The surface this nanobody covers brings together both ends of its target's chain: a loop near the beginning, parts of two helices and a strand at the very end. The target is a bacterial polymerase nucleotidyl transferase domain-containing protein, or possibly one domain of it. All structures and binding effects here come from computer prediction, not laboratory tests.

Target sequence: MDKKSNNIIKKEHLDVVERYVQKLRGEGLPIEGVYIFGSTATGKRNEWSDIDTCIISSSFGDDRLSNRVFLMKRVEGISDLIEPHPLSPEDFKDRYNPLVSEIKKWGVKVA

Starting nanobody: QVQLVETGGGSVQAGDSLTLSCAASERISSFSLMGWYRQVPGKEREPVAALNVPAGSTNYADSVEGRFTISRDNAKNTMYLRMSSLKPEDTAVYYCAALGQDYYGKYRFYWGQGTQVTVSS

Predicted structure:
Amino acid sequence: MDKKSNNIIKKEHLDVVERYVQKLRGEGLPIEGVYIFGSTATGKRNEWSDIDTCIISSSFGDDRLSNRVFLMKRVEGISDLIEPHPLSPEDFKDRYNPLVSEIKKWGVKVA
Amino acid sequence: QVQLVETGGGSVQAGDSLTLSCAASERISSFSLMGWYRQVPGKEREPVAALNVPAGSTNYADSVEGRFTISRDNAKNTMYLRMSSLKPEDTAVYYCAALGQDYYGKYRFYWGQGTQVTVSS
Repeated sequence: MDKKSNNIIKKEHLDVVERYVQKLRGEGLPIEGVYIFGSTATGKRNEWSDIDTCIISSSFGDDRLSNRVFLMKRVEGISDLIEPHPLSPEDFKDRYNPLVSEIKKWGVKVA
Repeated sequence: QVQLVETGGGSVQAGDSLTLSCAASERISSFSLMGWYRQVPGKEREPVAALNVPAGSTNYADSVEGRFTISRDNAKNTMYLRMSSLKPEDTAVYYCAALGQDYYGKYRFYWGQGTQVTVSS
């Protein structure tokens, strides 16, 4: 059974992501967009489903590991459920990137 | 301030169809998401159907997929939920919801006041 991108968002998830975004902005990260996507496959088990969150920032360079580590370290104190995905604005224009295609088709812009 | 008004609720028999409407005070194109949620007393409000406004894609809770259809009419600023093959377990207060920006540019959910749907055996 194919997983569907989750267009059905709980308010609790939006609140958590908003706090995360405020923390990132407060630390000086420029954010050009935030999308929630891709958590439907685990949503029926309980509240332990990941909240796949794409953070689009012009500060994210080519070092994908460093970008992810930066975001992962800042999940602490917000919610262990957040699974962040860093993209640059240029990455987000790449129509051949499967992650970008999923976000543009199913992702919900929340910032 | 965004306002959402649901209409179309009522009492029906199992197997019947019912269509809910949600009139929005702003253009639907301004929202990131519109959708329907429902709540049974004593339980948490649960998602039923969602429309990704920019992409046009739709998603449904497993319990209603194949029976419910979300749609919109941009000219009327109205979203719809067509509910077919209704079951007693569909009995709930149905809420229209939209995700969009407030006056300060912050994203938030806007909710209607709800409309009761009651499905009898």

Residues are numbered sequentially along each chain, without antibody numbering. Each trial makes one change to the running best, initially the starting nanobody, which the model cannot place on the target with confidence.

## Trial 1: Position 57

Can you order S57D without worrying about losing binding? No, predicted binding drops. Ser57, in the binder's second binding loop (CDR2), trades its hydroxyl for a negative charge. Neither version docks reliably, so no contact explains the drop, and serine stays.

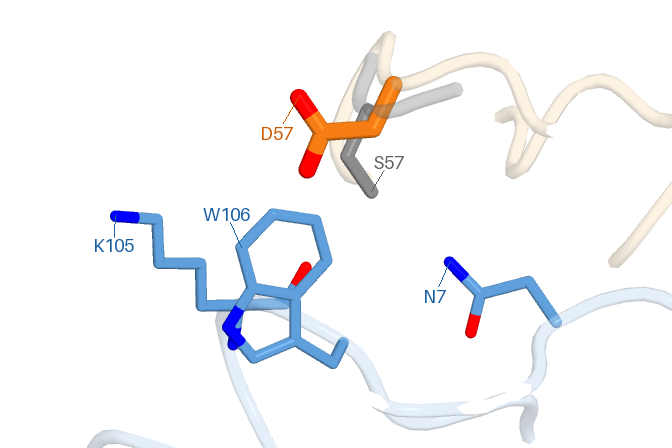
S57D near target Asn7, Lys105 and Trp106, with the old side chain gray, the new one orange and target residues blue. The close-ups each come from a single predicted structure, whose polar contacts are dashed; a bond that most other predictions lack is treated as absent in the text.

## Trial 2: Position 33

Would swapping the running best for the L33R variant improve our hit? No, it is a predicted setback. A long, charged arginine replaces a hydrophobic leucine in CDR1. Losing that nonpolar character may matter, but the binder's placement is uncertain with either residue.

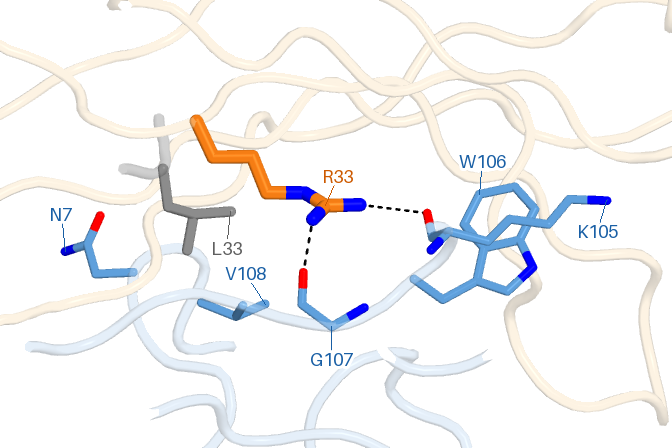
L33R with target Asn7 and Lys105 through Val108.

## Trial 3: Position 107

Could Y107M cost the binder some of its grip? Yes, the modelled grip loosens. In CDR3, a flat aromatic ring and its hydroxyl give way to a flexible chain. With no trustworthy complex before or after, we cannot say what the ring was touching.

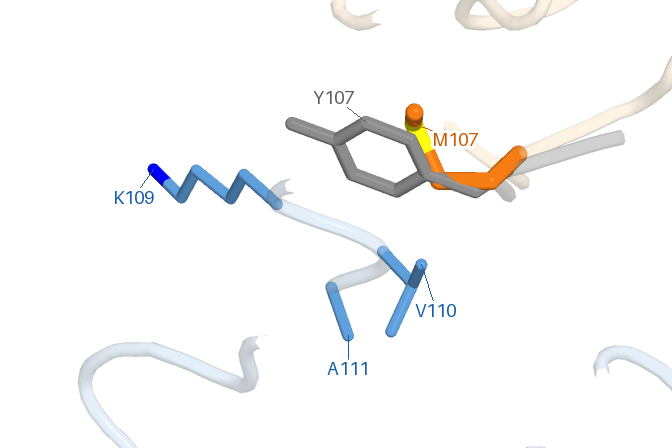
Y107M with target Lys109, Val110 and Ala111.

## Trial 4: Position 32

Would the S32R variant bind better or worse than the running best? Worse, the model predicts. The change adds length and positive charge at a small CDR1 serine. Both designs lack a settled position on the target, leaving the cause open.

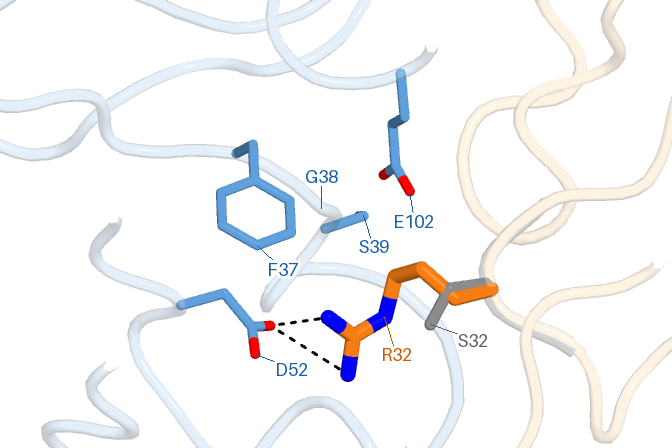
S32R, with the old binder laid onto the new pose, near target Phe37, Gly38, Ser39, Asp52 and Glu102.

## Trial 5: Position 59

Is N59H safe to order without losing binding? No, binding is expected to fall. Histidine keeps this CDR2 position polar but replaces an amide with a larger ring. The docking remains too uncertain to explain the result, and asparagine stays.

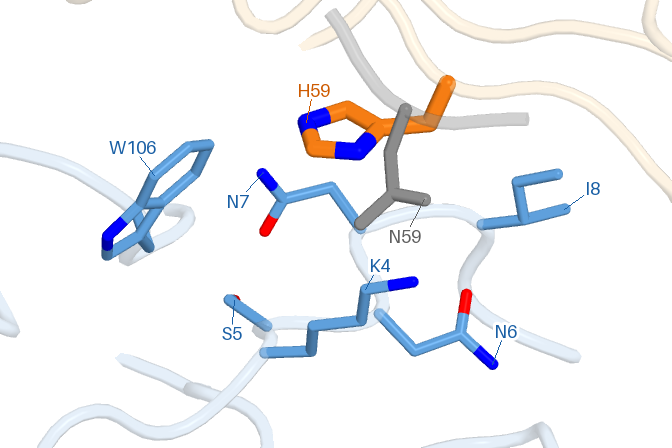
N59H with target Lys4 through Ile8 and Trp106.

## Trial 6: Position 107

Would moving to Y107L improve our hit? No, the prediction is a step backward. Like methionine, leucine keeps this CDR3 site hydrophobic while removing the ring and hydroxyl. Hydrophobicity alone may be insufficient, though there are no dependable contacts to check.

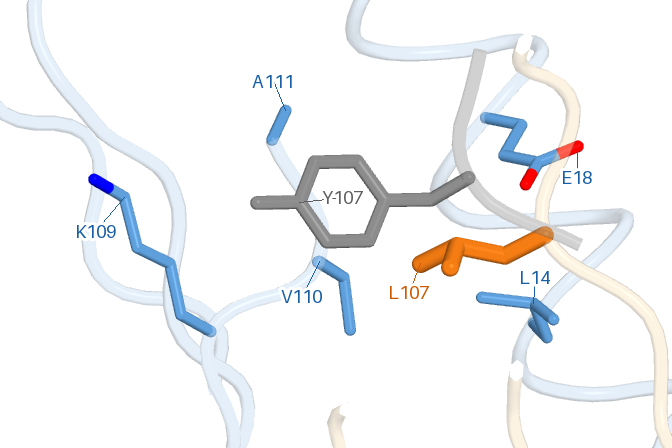
Y107L with target Leu14, Glu18 and Lys109 through Ala111.

## Trial 7: Position 32

Could S32W weaken the binder's hold? Yes, the computed hold is weaker. Tryptophan puts the largest side chain where CDR1 had one of the smallest. Crowding is plausible, but neither design is placed well enough to show it.

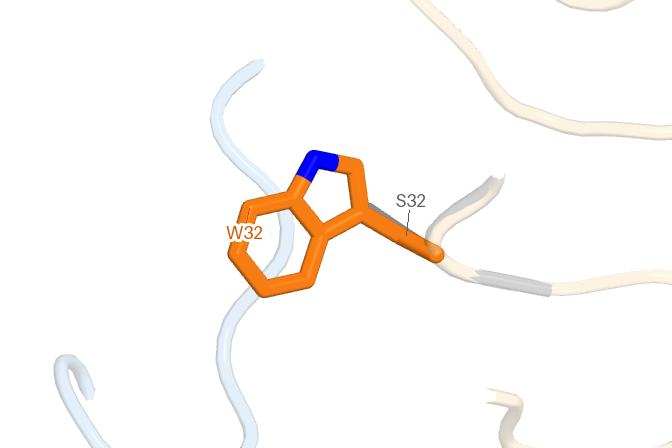
S32W, with the old binder laid onto the new pose and no target residue close enough to draw.

## Trial 8: Position 57

Would S57N bind better or worse than the running best? Its predicted binding is worse, with the docking still unresolved. Asparagine resembles aspartate but is neutral, so charge alone is unlikely to explain both losses at this CDR2 site. Their shared shape, or the missing hydroxyl, might.

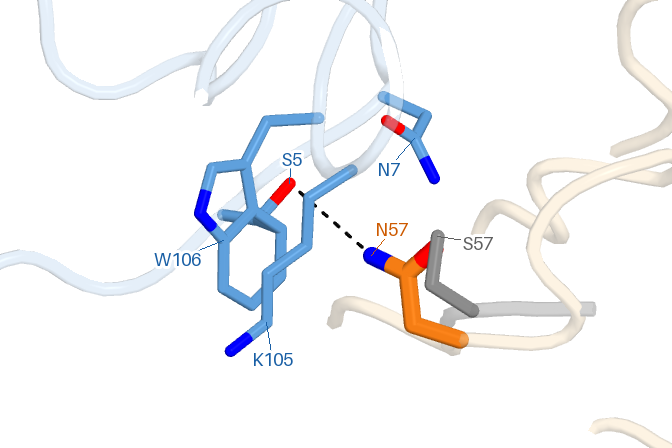
S57N with target Ser5, Asn7, Lys105 and Trp106.

## Trial 9: Position 32

Can you order S32E and expect to keep binding? No, the model expects a decline, again without a reliable complex. Positive, aromatic and negative replacements have now all fared worse than this CDR1 serine, suggesting that size matters more than charge.

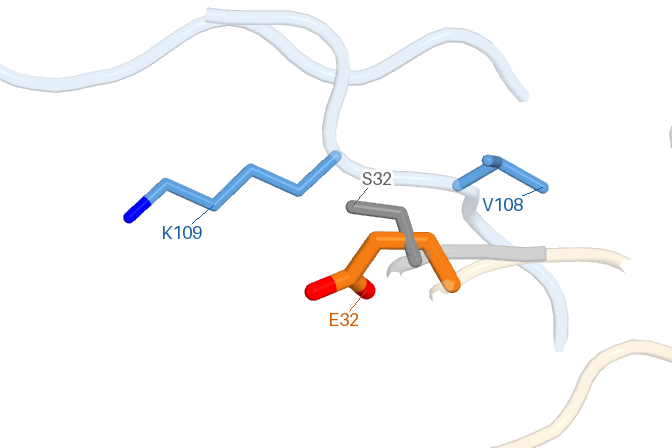
S32E with target Val108 and Lys109.

## Trial 10: Position 55

Would trading the running best for A55D improve our hit? No, it is a computed setback. A charged carboxylate replaces alanine's methyl group in CDR2. Neither design finds a convincing orientation, so the reason is unclear, and the starting nanobody remains the running best.

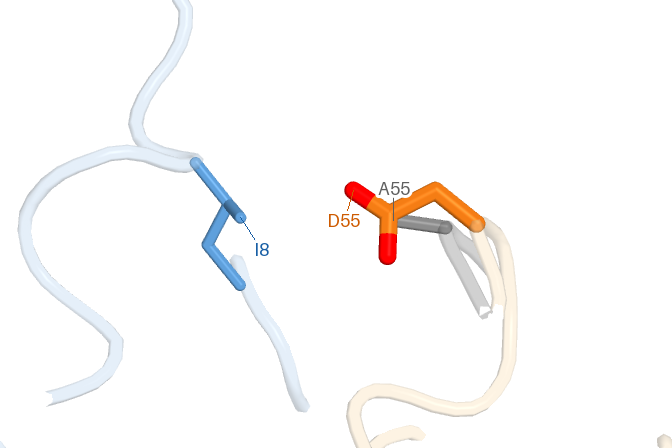
A55D, with the old binder laid onto the new pose, near target Ile8.

## Trial 11: Position 55

Could A55S cost the binder some grip? No, the predicted grip tightens, and A55S is carried forward. Where the alanine design had no dependable placement, binder Ser55 now rests against target Lys105 and hydrogen-bonds to its backbone.

Serine adds only a hydroxyl, which can donate a hydrogen bond to a backbone carbonyl. Neither alanine's side chain nor a charged aspartate's can do that, which may explain why serine helps anchor CDR2.

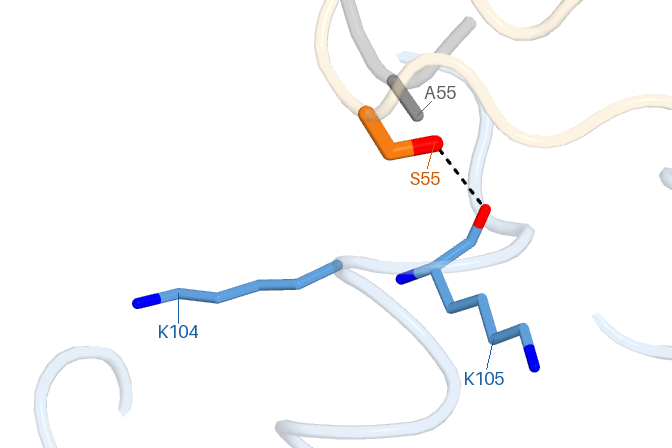
A55S with target Lys104 and Lys105.

## Trial 12: Position 33

Would L33M bind better or worse than the running best? Far better, according to the model, and the change is kept. This CDR1 residue lies against target Val108 both before and after, while the binder's framework Pro47 gains contact with target Lys10.

Methionine is hydrophobic like leucine, but unbranched and more flexible, and it lacks the charge of the arginine tried earlier. It may let the surfaces settle together more closely, although the contacts alone do not account for so large a gain.

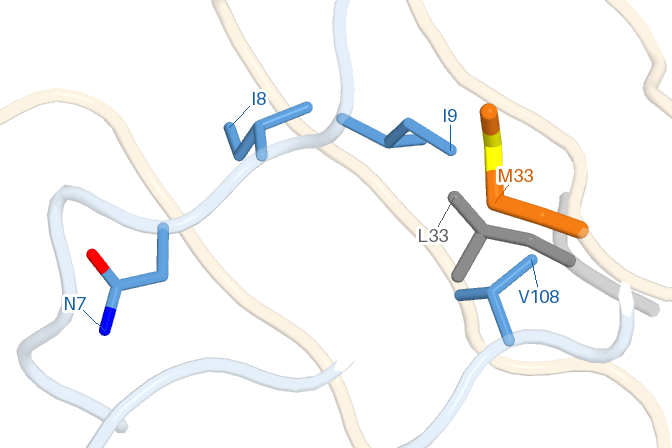
L33M with target Asn7, Ile8, Ile9 and Val108.

## Trial 13: Position 57

Can you order S57T without worrying about binding? Yes, predicted binding holds about steady. Binder Ser57 hydrogen-bonds to the backbone of target Lys105 and leans on target Trp106. Threonine preserves both interactions and also nestles against Lys105.

The hydroxyl, absent from aspartate and asparagine, seems to be the useful feature. The extra methyl brings no clear benefit, so serine stays.

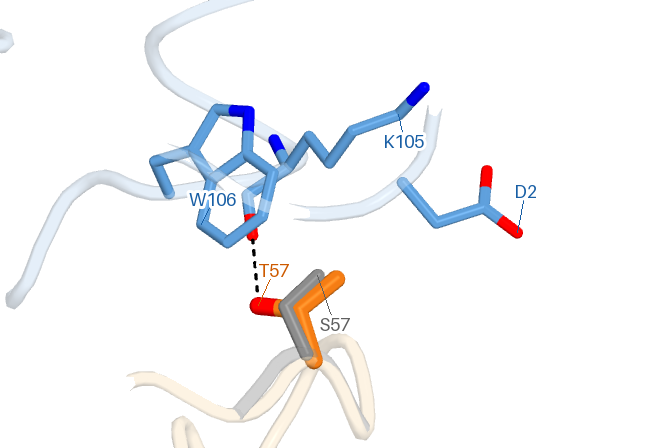
S57T with target Asp2, Lys105 and Trp106.

## Trial 14: Position 58

Would switching to T58I improve our hit? No, it is a lateral move in the prediction. Threonine and isoleucine both only graze target Trp106 from this CDR2 position, so added hydrophobicity has little to work with. Elsewhere, binder Lys106 loses its salt bridge to target Glu18 at no evident overall cost. Threonine stays.

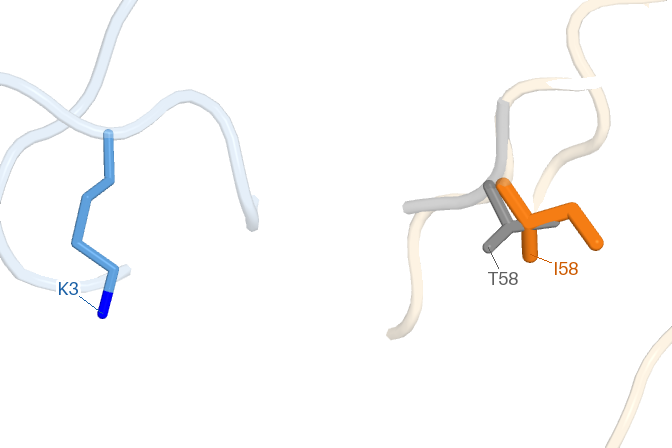
T58I with target Lys3.

## Trial 15: Position 104

Could Y104F loosen the binder's grip? No, the modelled grip is much as before. The change removes a hydroxyl from a CDR3 ring that makes no lasting contact with the target in either form. There is apparently little to gain or lose, and the running best keeps tyrosine.

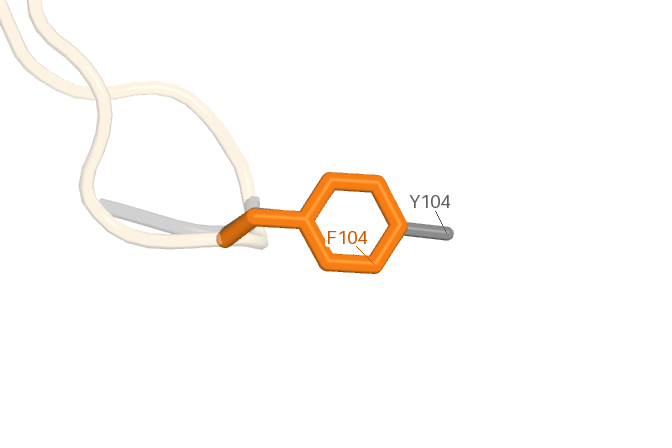
Y104F, with no target residue close enough to draw.

## Trial 16: Position 32

Would S32F bind better or worse than the running best? Far worse, by prediction, so it is discarded. Binder Ser32 sits against target Lys109 and hydrogen-bonds to its backbone. With phenylalanine, the model can no longer place the binder confidently at all.

A bulky ring probably keeps CDR1 from approaching the target's strand, consistent with the other large residues tried here.

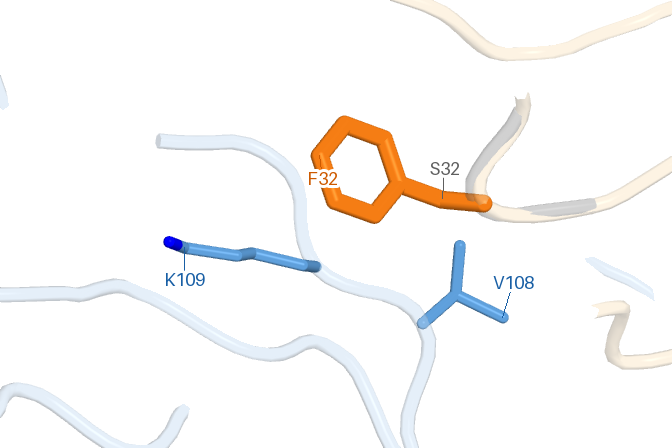
S32F, with the variant laid onto the earlier design's pose, near target Val108 and Lys109.

## Trial 17: Position 99

Can you order L99I without fear of losing binding? Yes, binding is predicted to improve, and the change joins the running best. In CDR3, Leu99 only brushes target Ile9, Leu14, Val108, Lys109 and Val110. Ile99 instead makes firm contact with Ile9.

The two side chains are equal in size, but isoleucine branches closer to the backbone. That shape seems to fit this largely hydrophobic patch better.

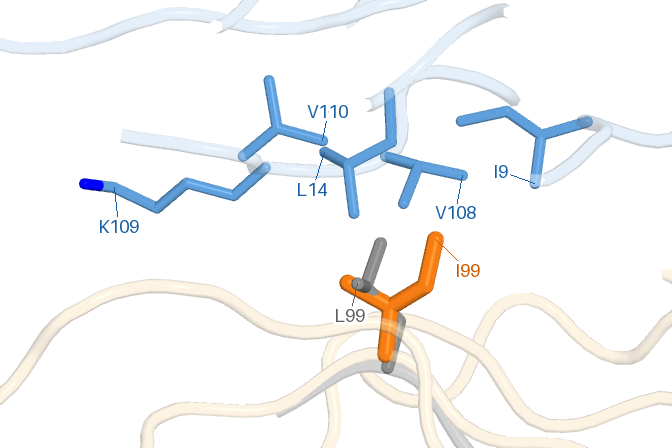
L99I with target Ile9, Leu14, Val108, Lys109 and Val110.

## Trial 18: Position 32

Would S32R, made on the current running best, improve our hit? No, it is a large predicted setback, and serine stays. Binder Arg32 still touches target Lys109 but loses serine's hydrogen bond to that backbone. Binder Tyr107 also loses its contact with Lys109.

The long side chain probably disturbs the fit along the strand. Repulsion from the lysine could contribute, but size better explains why glutamate, tryptophan and phenylalanine also fared worse.

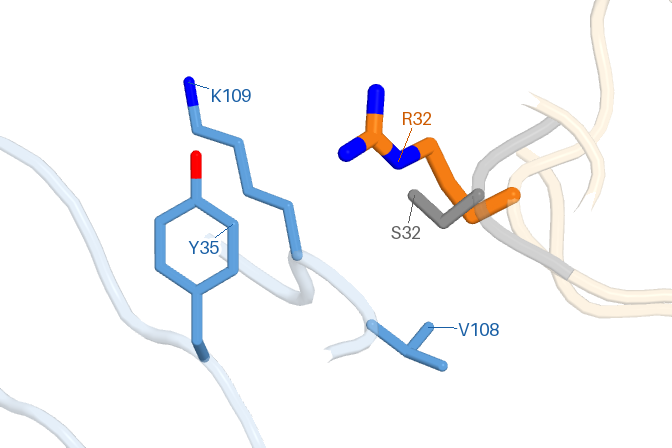
S32R with target Tyr35, Val108 and Lys109.

## What this target wants

The best design overall combines A55S, L33M and L99I. It has a confidently modelled interface and is predicted to bind far better than the starting nanobody.

Final nanobody: QVQLVETGGGSVQAGDSLTLSCAASERISSFSMMGWYRQVPGKEREPVAALNVPSGSTNYADSVEGRFTISRDNAKNTMYLRMSSLKPEDTAVYYCAAIGQDYYGKYRFYWGQGTQVTVSS

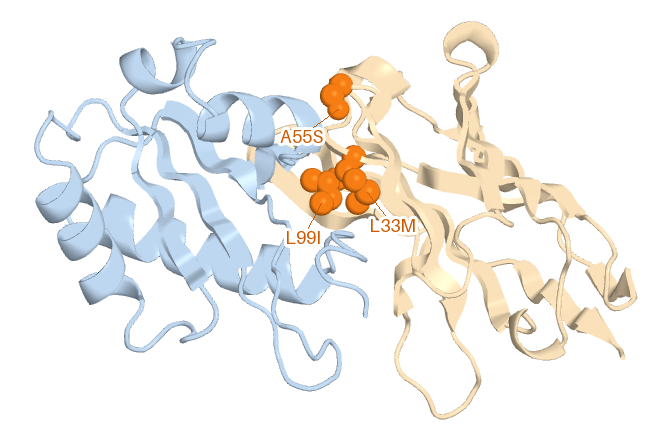
The whole final complex, with the target pale blue, the binder pale orange and side chains that differ from the start shown as orange spheres.

The predictions favor small polar residues that reach the target's backbone. Binder Ser55 and Ser57 hydrogen-bond to target Lys105, binder Asn52 to target Trp106 and Gly107, and binder Ser32 to target Lys109. Threonine also serves at position 57.

They also favor well-shaped hydrophobic side chains: binder Met33 against target Val108, and binder Ile99 against target Ile9. Binder Tyr107 covers target Lys109 through Ala111, while binder Phe109 spans target Ile9 through Lys11 and Leu14. Target Ile8 is surrounded by binder Tyr37, Pro47, Ala50 and Asn59, with Tyr37 also hydrogen-bonding to the target's Ile9 backbone. Of these supporting residues, only Tyr107 and Asn59 were varied. The salt bridge from binder Lys106 to target Glu18 appears less essential, and the changes tried at binder positions 58 and 104 made little difference.

Above all, the predictions argue against enlarging binder Ser32. More tentatively, since the evidence comes from uncertain complexes, they favor avoiding arginine at binder position 33, aspartate at 55, aspartate or asparagine at 57, histidine at 59, and methionine or leucine in place of the ring at 107.